Sixteen variants of an antibody against the KH domain of uS3

The antibody in this series covers a patch made of two helical stretches, the glycine-rich loop between them, and the edge of a neighboring strand. The patch offers a mix of hydrophobic side chains, positive charges and exposed backbone. It belongs to the KH type-2 domain of small ribosomal subunit protein uS3 from Methanospirillum hungatei JF-1.

The target sequence is: VERHLGHELKRAGYGGMDLIRTPLGTQVTIFAEKPGIVIGKGGKVVRTLTQDLATTYGVESPQIEVQQVD

The starting antibody Fv is: VH: QVQLQQSGPRLVRPSQTLSLTCAISGDSVSSSYILWSWIRQSPSRGLEWLGRTYRSGSRYDDYAVSVKSRITVNPDTSRNQFTLQLNSVTPEDTALYYCARVGFGSDDLLGAFDYWGQGTLVTVSS VL: QSALTQPASVSGSPGQSITISCTGTSSNIGDTDLVSWYQQHPDKAPKVLLYEVNKRPSGVSSRFSGSKSGNTASLTISGLQAEDQADYHCSSYDDDDEAVFGGGTKLTVL

Backbone model:
Amino acid sequence: VERHLGHELKRAGYGGMDLIRTPLGTQVTIFAEKPGIVIGKGGKVVRTLTQDLATTYGVESPQIEVQQVD
Amino acid sequence: QVQLQQSGPRLVRPSQTLSLTCAISGDSVSSSYILWSWIRQSPSRGLEWLGRTYRSGSRYDDYAVSVKSRITVNPDTSRNQFTLQLNSVTPEDTALYYCARVGFGSDDLLGAFDYWGQGTLVTVSS
Amino acid sequence: QSALTQPASVSGSPGQSITISCTGTSSNIGDTDLVSWYQQHPDKAPKVLLYEVNKRPSGVSSRFSGSKSGNTASLTISGLQAEDQADYHCSSYDDDDEAVFGGGTKLTVL
């Protein structure tokens, strides 16, 4: 998962991720210099990442959050 | 079914602040990745995107370069609404103002403004 | 000066087909599929007709179709009806993820 995010989010200044299991699913925190690029045009990037995490990597009910880093 | 209901004054004097409210029913302003947007329309400029607010854990806001020094879009979770505040207006800010939504869910229209408020014509005049 | 260029007006007779163009750059039209189209009747808010170039939301007539070639997106309305008389706007996103719109096209049904 982390290698995939590093590749897809390189332009966003990807700075790592955390996975935390919650009662509602899995909170995925993405650290990035440019949060808008993680969201993408019209929300496309984050929507695609959420689907990839669920289907390709088997993450249960992923909920992506972005935290800006410098 | 999502509905967006606008309110706010229709006449604003130059140099004052334009403030509009968009009340949401059928969705939550705090829903992740829903892009709660303001768009305006004038005969000379057509439709012009102004900015948006959304949540991704934290709140994030994006504003059009042309207005980013004067604009704020604020979500209000307790009233399930979001507001437009545009400072230091001039007659060039006279326009029909819309709030609009870009959805995030798998059944939502990717990238499109699927629900619009009814519009508020704001005149900036002395 | 809109980021996307549309003709100011188009006209057609009932039953005919017409096409409205929306021209931009490689960054806001050519390399993206996030092009959408909106119909706006007088005194009404815009209503989405198409998204992702050629996809129709539920409830939108199959008479409306979309395409894209190079840096130009197109909306085609077949079987023109009087109710199609309205303004039509195209939209996409630029490199800064700002939504951008065309200047709008007034369609007159003769």

Every structure and outcome here is computed, and none comes from a measurement. Antibody residues are marked heavy or light and numbered sequentially along each chain, without a standard antibody scheme. Each design is compared with the parent sequence, meaning the best one so far.

The first design makes the edit light L34Y in CDR-L1, where the leucine rests against target K41 and K44. The predicted effect is negative, and the parent sequence stays. The variant cannot be placed reliably on the target, so there are no new contacts to examine. A tyrosine may simply be too bulky beside these lysines.

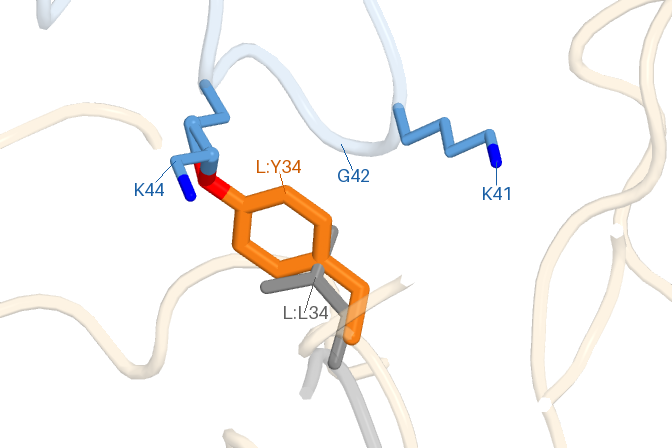
Light L34Y is shown with the old side chain in gray, the new one in orange, and target K41, G42 and K44 in blue. The close-ups each come from a single predicted structure, whose polar contacts are dashed; the text follows the consensus of the predictions, so the two can differ.

Heavy F104D replaces a CDR-H3 phenylalanine that lies against target V46 and R47. The calculation disfavors it. Again no trustworthy binding geometry emerges. An aspartate near an arginine looks attractive on paper, but it probably cannot make up for removing a ring that covers nonpolar surface.

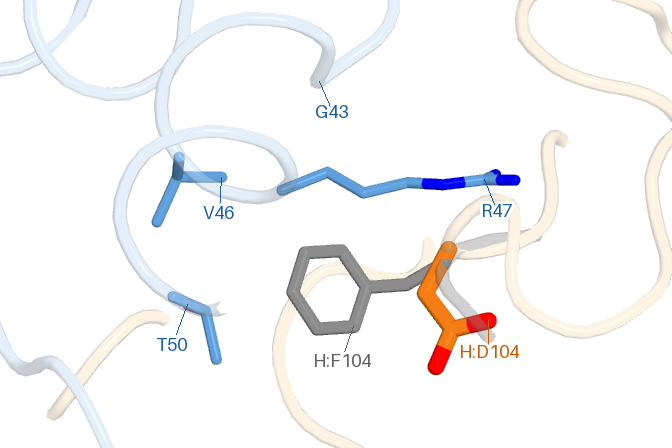
Heavy F104D, with the variant laid onto the parent's pose, is shown beside target G43, V46, R47 and T50.

Two positions along, heavy S106P changes a serine that only grazes target R47. The predicted effect is strongly positive, and this design becomes the parent sequence. Proline makes no more contact than serine did. Elsewhere, heavy S32, Y33 and S58 gain hydrogen bonds to the target's I64 backbone, T50 and Q67 respectively, while heavy S56 and Y60 lose bonds to the target V66 backbone. Since proline restricts backbone motion, a plausible explanation is that it holds CDR-H3 in a shape that suits the target.

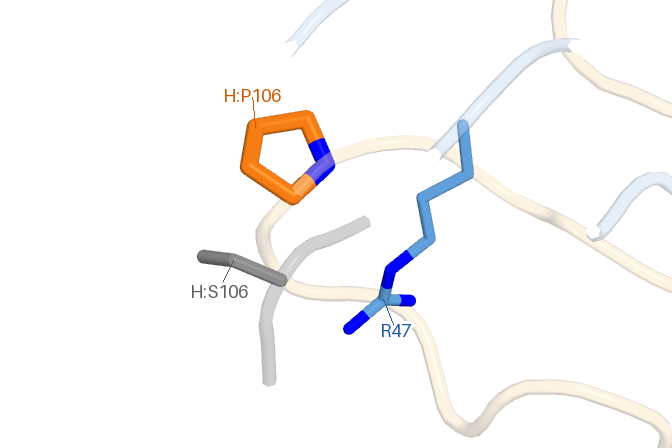
Heavy S106P is shown next to target R47.

The next design pairs heavy G103S with heavy F104T. The glycine brushes target G42, and the phenylalanine spreads over target G42, G43, V46 and R47. This pair is strongly disfavored by the calculation. The serine finds no lasting contact, and the threonine reaches only target G43 and V46. Reduced coverage of the helix is a likely cost, though replacing glycine could also strain the loop, and the two effects cannot be separated here.

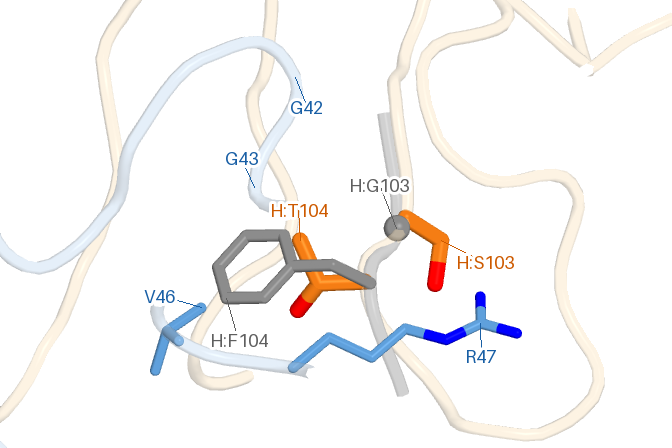
Heavy G103S and F104T appear with target G42, G43, V46 and R47.

In CDR-H2, heavy Y54R swaps out a tyrosine that sits on target I39. The result is a large negative predicted effect. Arginine still touches I39 and adds a hydrogen bond to the target I64 backbone, but heavy S32 loses its own bond there, and heavy Y33 lets go of target V46 and T50. A flat ring seems to suit this hydrophobic spot better than a flexible, charged chain.

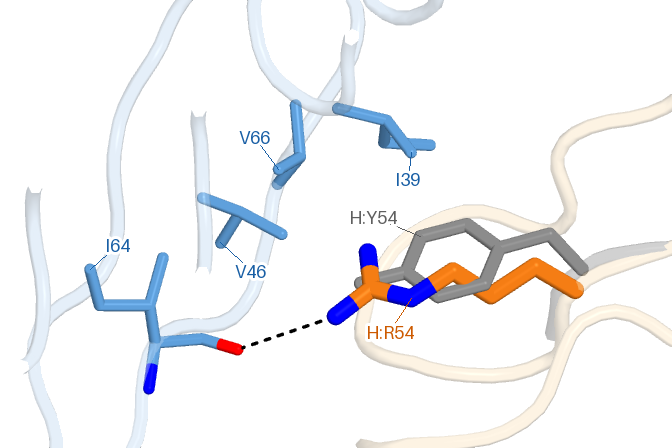
Heavy Y54R is drawn among target I39, V46, I64 and V66.

Light L34H and light D97T come together. Both original residues touch target K41, and the leucine also meets target K44. Their combined predicted effect is negative. Histidine keeps contact with both lysines and hydrogen bonds to the K41 backbone, while threonine only skims target G36 and I37. Heavy Y33 and S58 lose contacts, which may outweigh the new bond, but neither edit can be blamed alone.

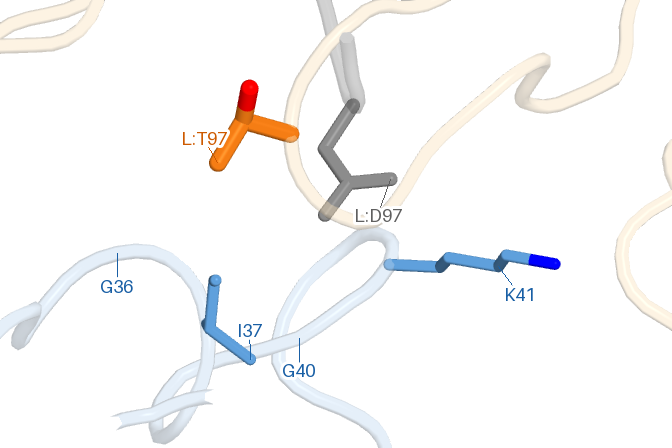
Light D97T is shown with target G36, I37, G40 and K41.

Heavy S32T adds a methyl group to a CDR-H1 serine that hydrogen bonds to the target I64 backbone. The prediction is essentially unchanged, so the parent sequence keeps serine. Threonine has no stable contact, but heavy Y54 gains a bond to the backbone of target G36, and heavy S56 and Y60 to that of target V66. The interface appears to trade one set of hydrogen bonds for another of similar worth.

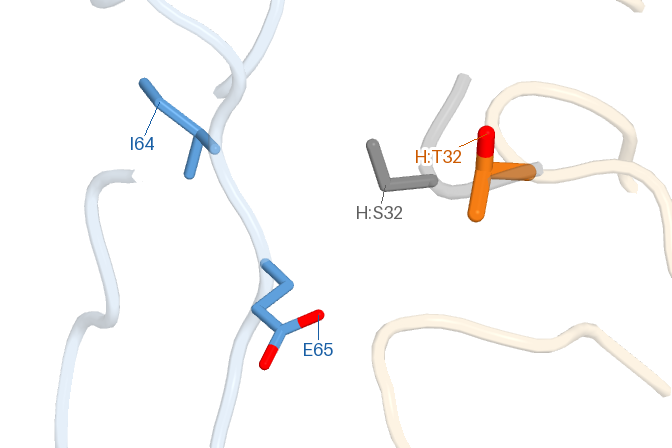
Heavy S32T appears beside target I64 and E65.

Back in CDR-H3, heavy L110N alters a leucine that leans on target K44 and R47. This edit is disfavored by the calculation. Asparagine touches only R47, and the heavy D108 backbone loses its hydrogen bond to that arginine. Lysine and arginine have long hydrocarbon stems beneath their charges, and leucine probably covers those better than a polar amide does.

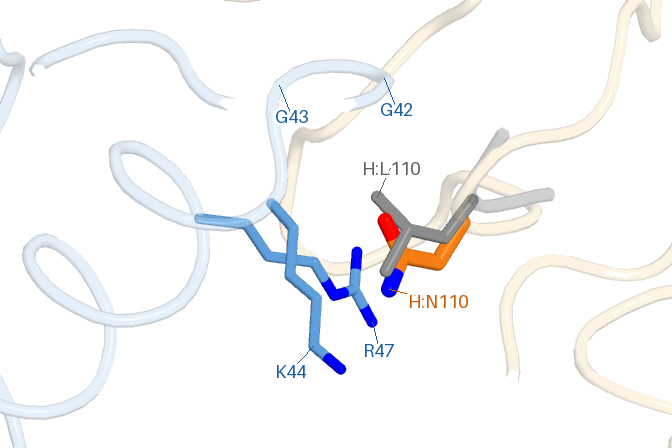
Heavy L110N is shown with target G42, G43, K44 and R47.

Heavy S56L changes a CDR-H2 serine in faint contact with the target strand at I64, E65 and V66. The calculation favors it, and it joins heavy S106P in the parent sequence. Leucine settles against target V66, and their backbones form a hydrogen bond. Heavy Y60 also bonds to the backbone of target V66 and Q68, although heavy S32, Y33 and S58 lose hydrogen bonds. The added nonpolar contact likely helps seat this loop along the strand edge.

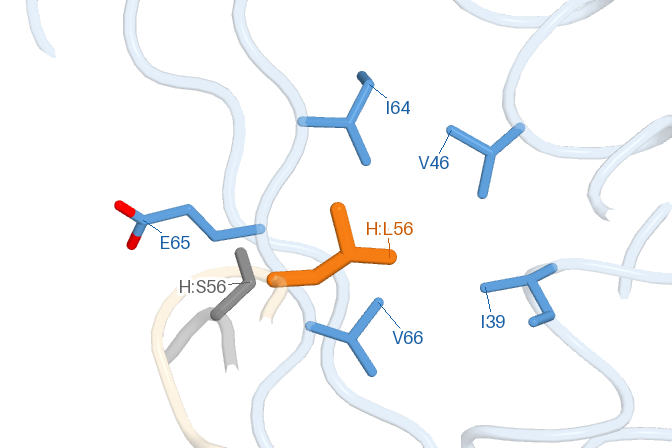
Heavy S56L is drawn with target I39, V46, I64, E65 and V66.

Another design combines light L34W with light Y93T. The leucine lies along target K41 and K44, and the tyrosine covers target K41 and G42. The predicted effect is strongly negative. Tryptophan still meets both lysines, but threonine makes no steady contact, light S27 loses its bond to target K41, and heavy L35 comes away from target I39 and G42. Uncovering the target loop, crowding it with tryptophan, or both could be responsible.

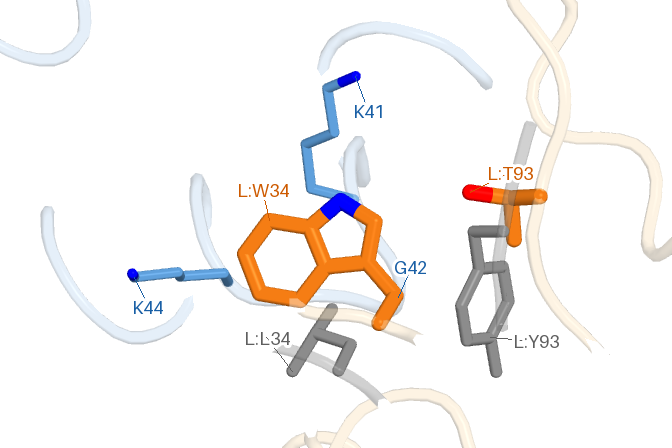
Light L34W and Y93T appear with target K41, G42 and K44.

Heavy Y60F is tried with light D97Q. The tyrosine touches target P35, V66 and Q68 and hydrogen bonds to the backbone of V66 and Q68, while the aspartate rests on target K41. The calculation is about neutral, and neither edit is kept. Phenylalanine retains the P35 and V66 contacts without the hydrogen bonds, and glutamine reaches target I37, G40 and K41. Either the hydroxyl matters little or the glutamine offsets its loss.

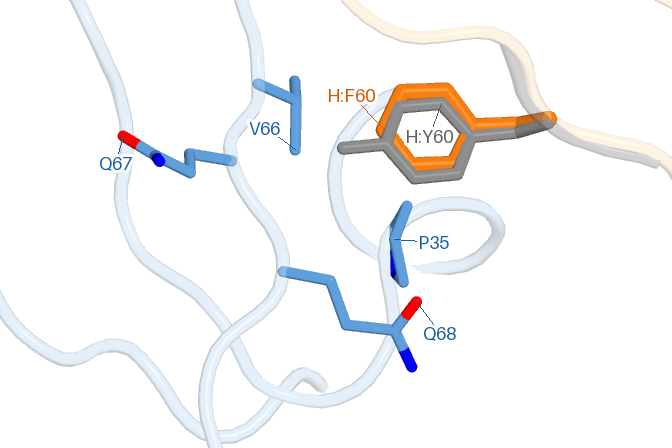
Heavy Y60F is shown beside target P35, V66, Q67 and Q68.

Heavy Y33D replaces a CDR-H1 tyrosine that contacts target V46 and I64 and bonds to the I64 backbone. Little changes in the predicted outcome, and the parent sequence stands. Aspartate has no persistent partner on the target, but heavy L56 and F104 now reach target I39, and heavy V102 meets target G42. These neighbors may compensate, which suggests that a residue with visible contacts can still be dispensable.

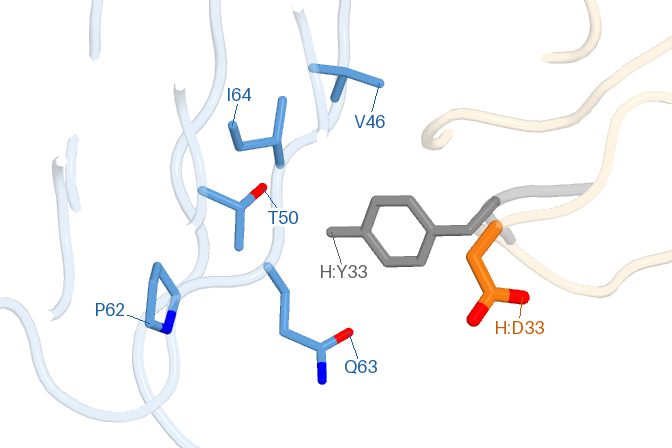
Heavy Y33D is drawn with target V46, T50, P62, Q63 and I64.

Heavy F104E puts glutamate in place of the phenylalanine, which in the current parent sequence covers target G43 and V46. Its predicted effect is negative. Glutamate comes only fleetingly near target R47, and heavy D108 loses its backbone bond to that residue. As with aspartate, the likely problem is that nonpolar contact is given up with no firm charge pairing in return.

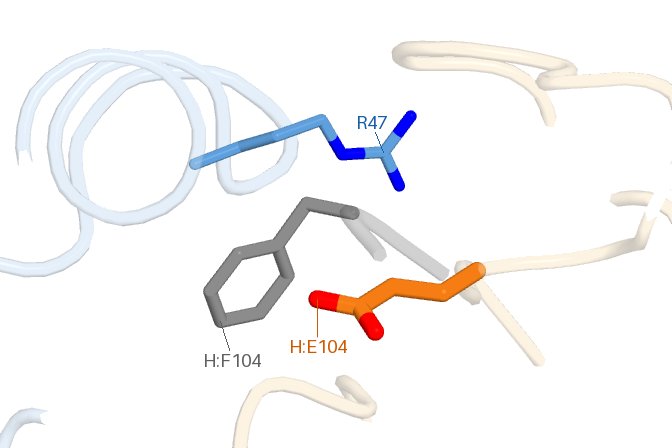
Heavy F104E is shown near target R47, with the parent laid onto the variant's pose.

Heavy L56H edits the leucine that holds target V66 through both side chain and backbone. The design is disfavored by the calculation. Histidine lies against target E65 instead, the backbone pairing with V66 passes to heavy S58, and heavy Y60 loses target Q68. The more polar ring apparently shifts the way CDR-H2 lines up with the strand.

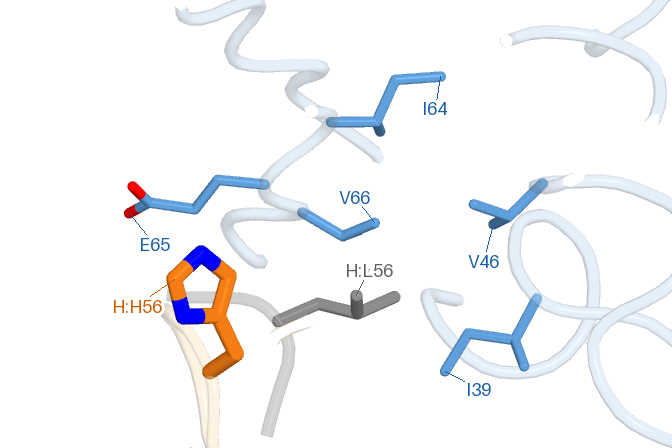
Heavy L56H appears with target I39, V46, I64, E65 and V66.

Heavy L35F and light D97K change one residue on each chain. The leucine touches target I39 and G42, and the aspartate touches target K41. The predicted effect is positive, and both edits enter the parent sequence. Phenylalanine keeps the leucine's contacts and extends to target G43, while lysine makes no consistent contact. Heavy L56 shifts its side chain from target V66 to I39 and V46, heavy Y33 regains its bond to target T50, and heavy Y60 leaves target Q68. A ring lying over exposed glycine backbone is a reasonable explanation, but no design tests either edit alone.

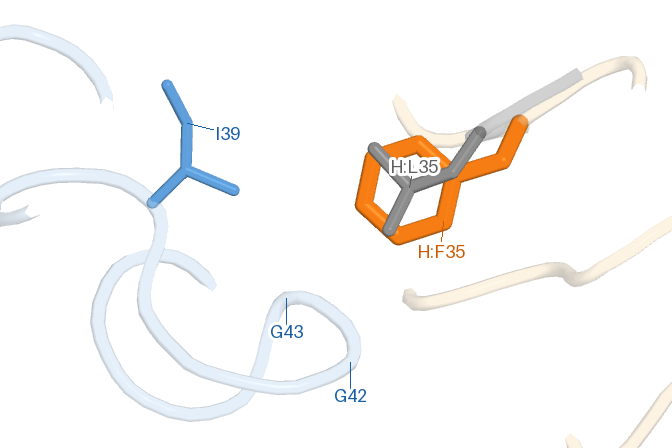
Heavy L35F is shown with target I39, G42 and G43.

Heavy F104Y adds a hydroxyl to the ring that lies over target G43 and V46. The calculation has no clear preference, so phenylalanine stays. Tyrosine covers the same residues, which fits the idea that the aromatic ring is what counts here.

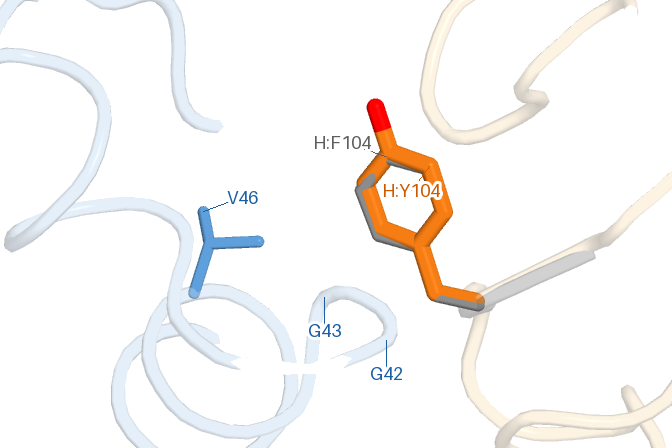
Heavy F104Y is drawn beside target G42, G43 and V46.

The best design overall carries heavy L35F, S56L and S106P together with light D97K. The calculation strongly favors it over the start, and its interface is predicted with confidence.

Its sequence is: VH: QVQLQQSGPRLVRPSQTLSLTCAISGDSVSSSYIFWSWIRQSPSRGLEWLGRTYRLGSRYDDYAVSVKSRITVNPDTSRNQFTLQLNSVTPEDTALYYCARVGFGPDDLLGAFDYWGQGTLVTVSS VL: QSALTQPASVSGSPGQSITISCTGTSSNIGDTDLVSWYQQHPDKAPKVLLYEVNKRPSGVSSRFSGSKSGNTASLTISGLQAEDQADYHCSSYDDDKEAVFGGGTKLTVL

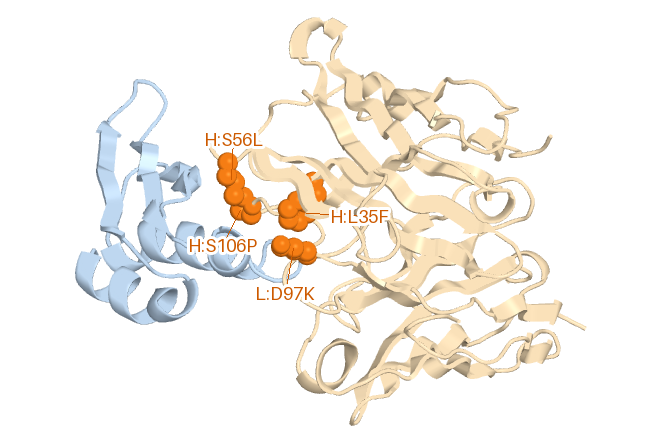
The whole final complex is shown with the target in pale blue, the antibody in pale orange, and the side chains that differ from the start as orange spheres.

The predictions favor a binder that covers target I39, V46 and the neighboring glycines with nonpolar side chains. That means tyrosine at heavy 54, leucine at heavy 56 with its backbone paired to target V66, and phenylalanine or tyrosine at heavy 104. Phenylalanine at heavy 35 is favored too, at least alongside lysine at light 97. Proline at heavy 106 is strongly favored despite scant contact, probably because it shapes the loop. Around target K41, K44 and R47, the preferred designs keep leucines at light 34 and heavy 110, and tyrosine at light 93, though that tyrosine is only ever changed as part of a pair.

Heavy 32 and 33 look more forgiving, as may be the hydroxyl of heavy Y60. The predictions argue against acids at heavy 104, arginine at heavy 54, histidine at heavy 56, asparagine at heavy 110 and rings at light 34. For all its positive charge, this surface is predicted to reward close nonpolar cover and backbone pairing along its strand.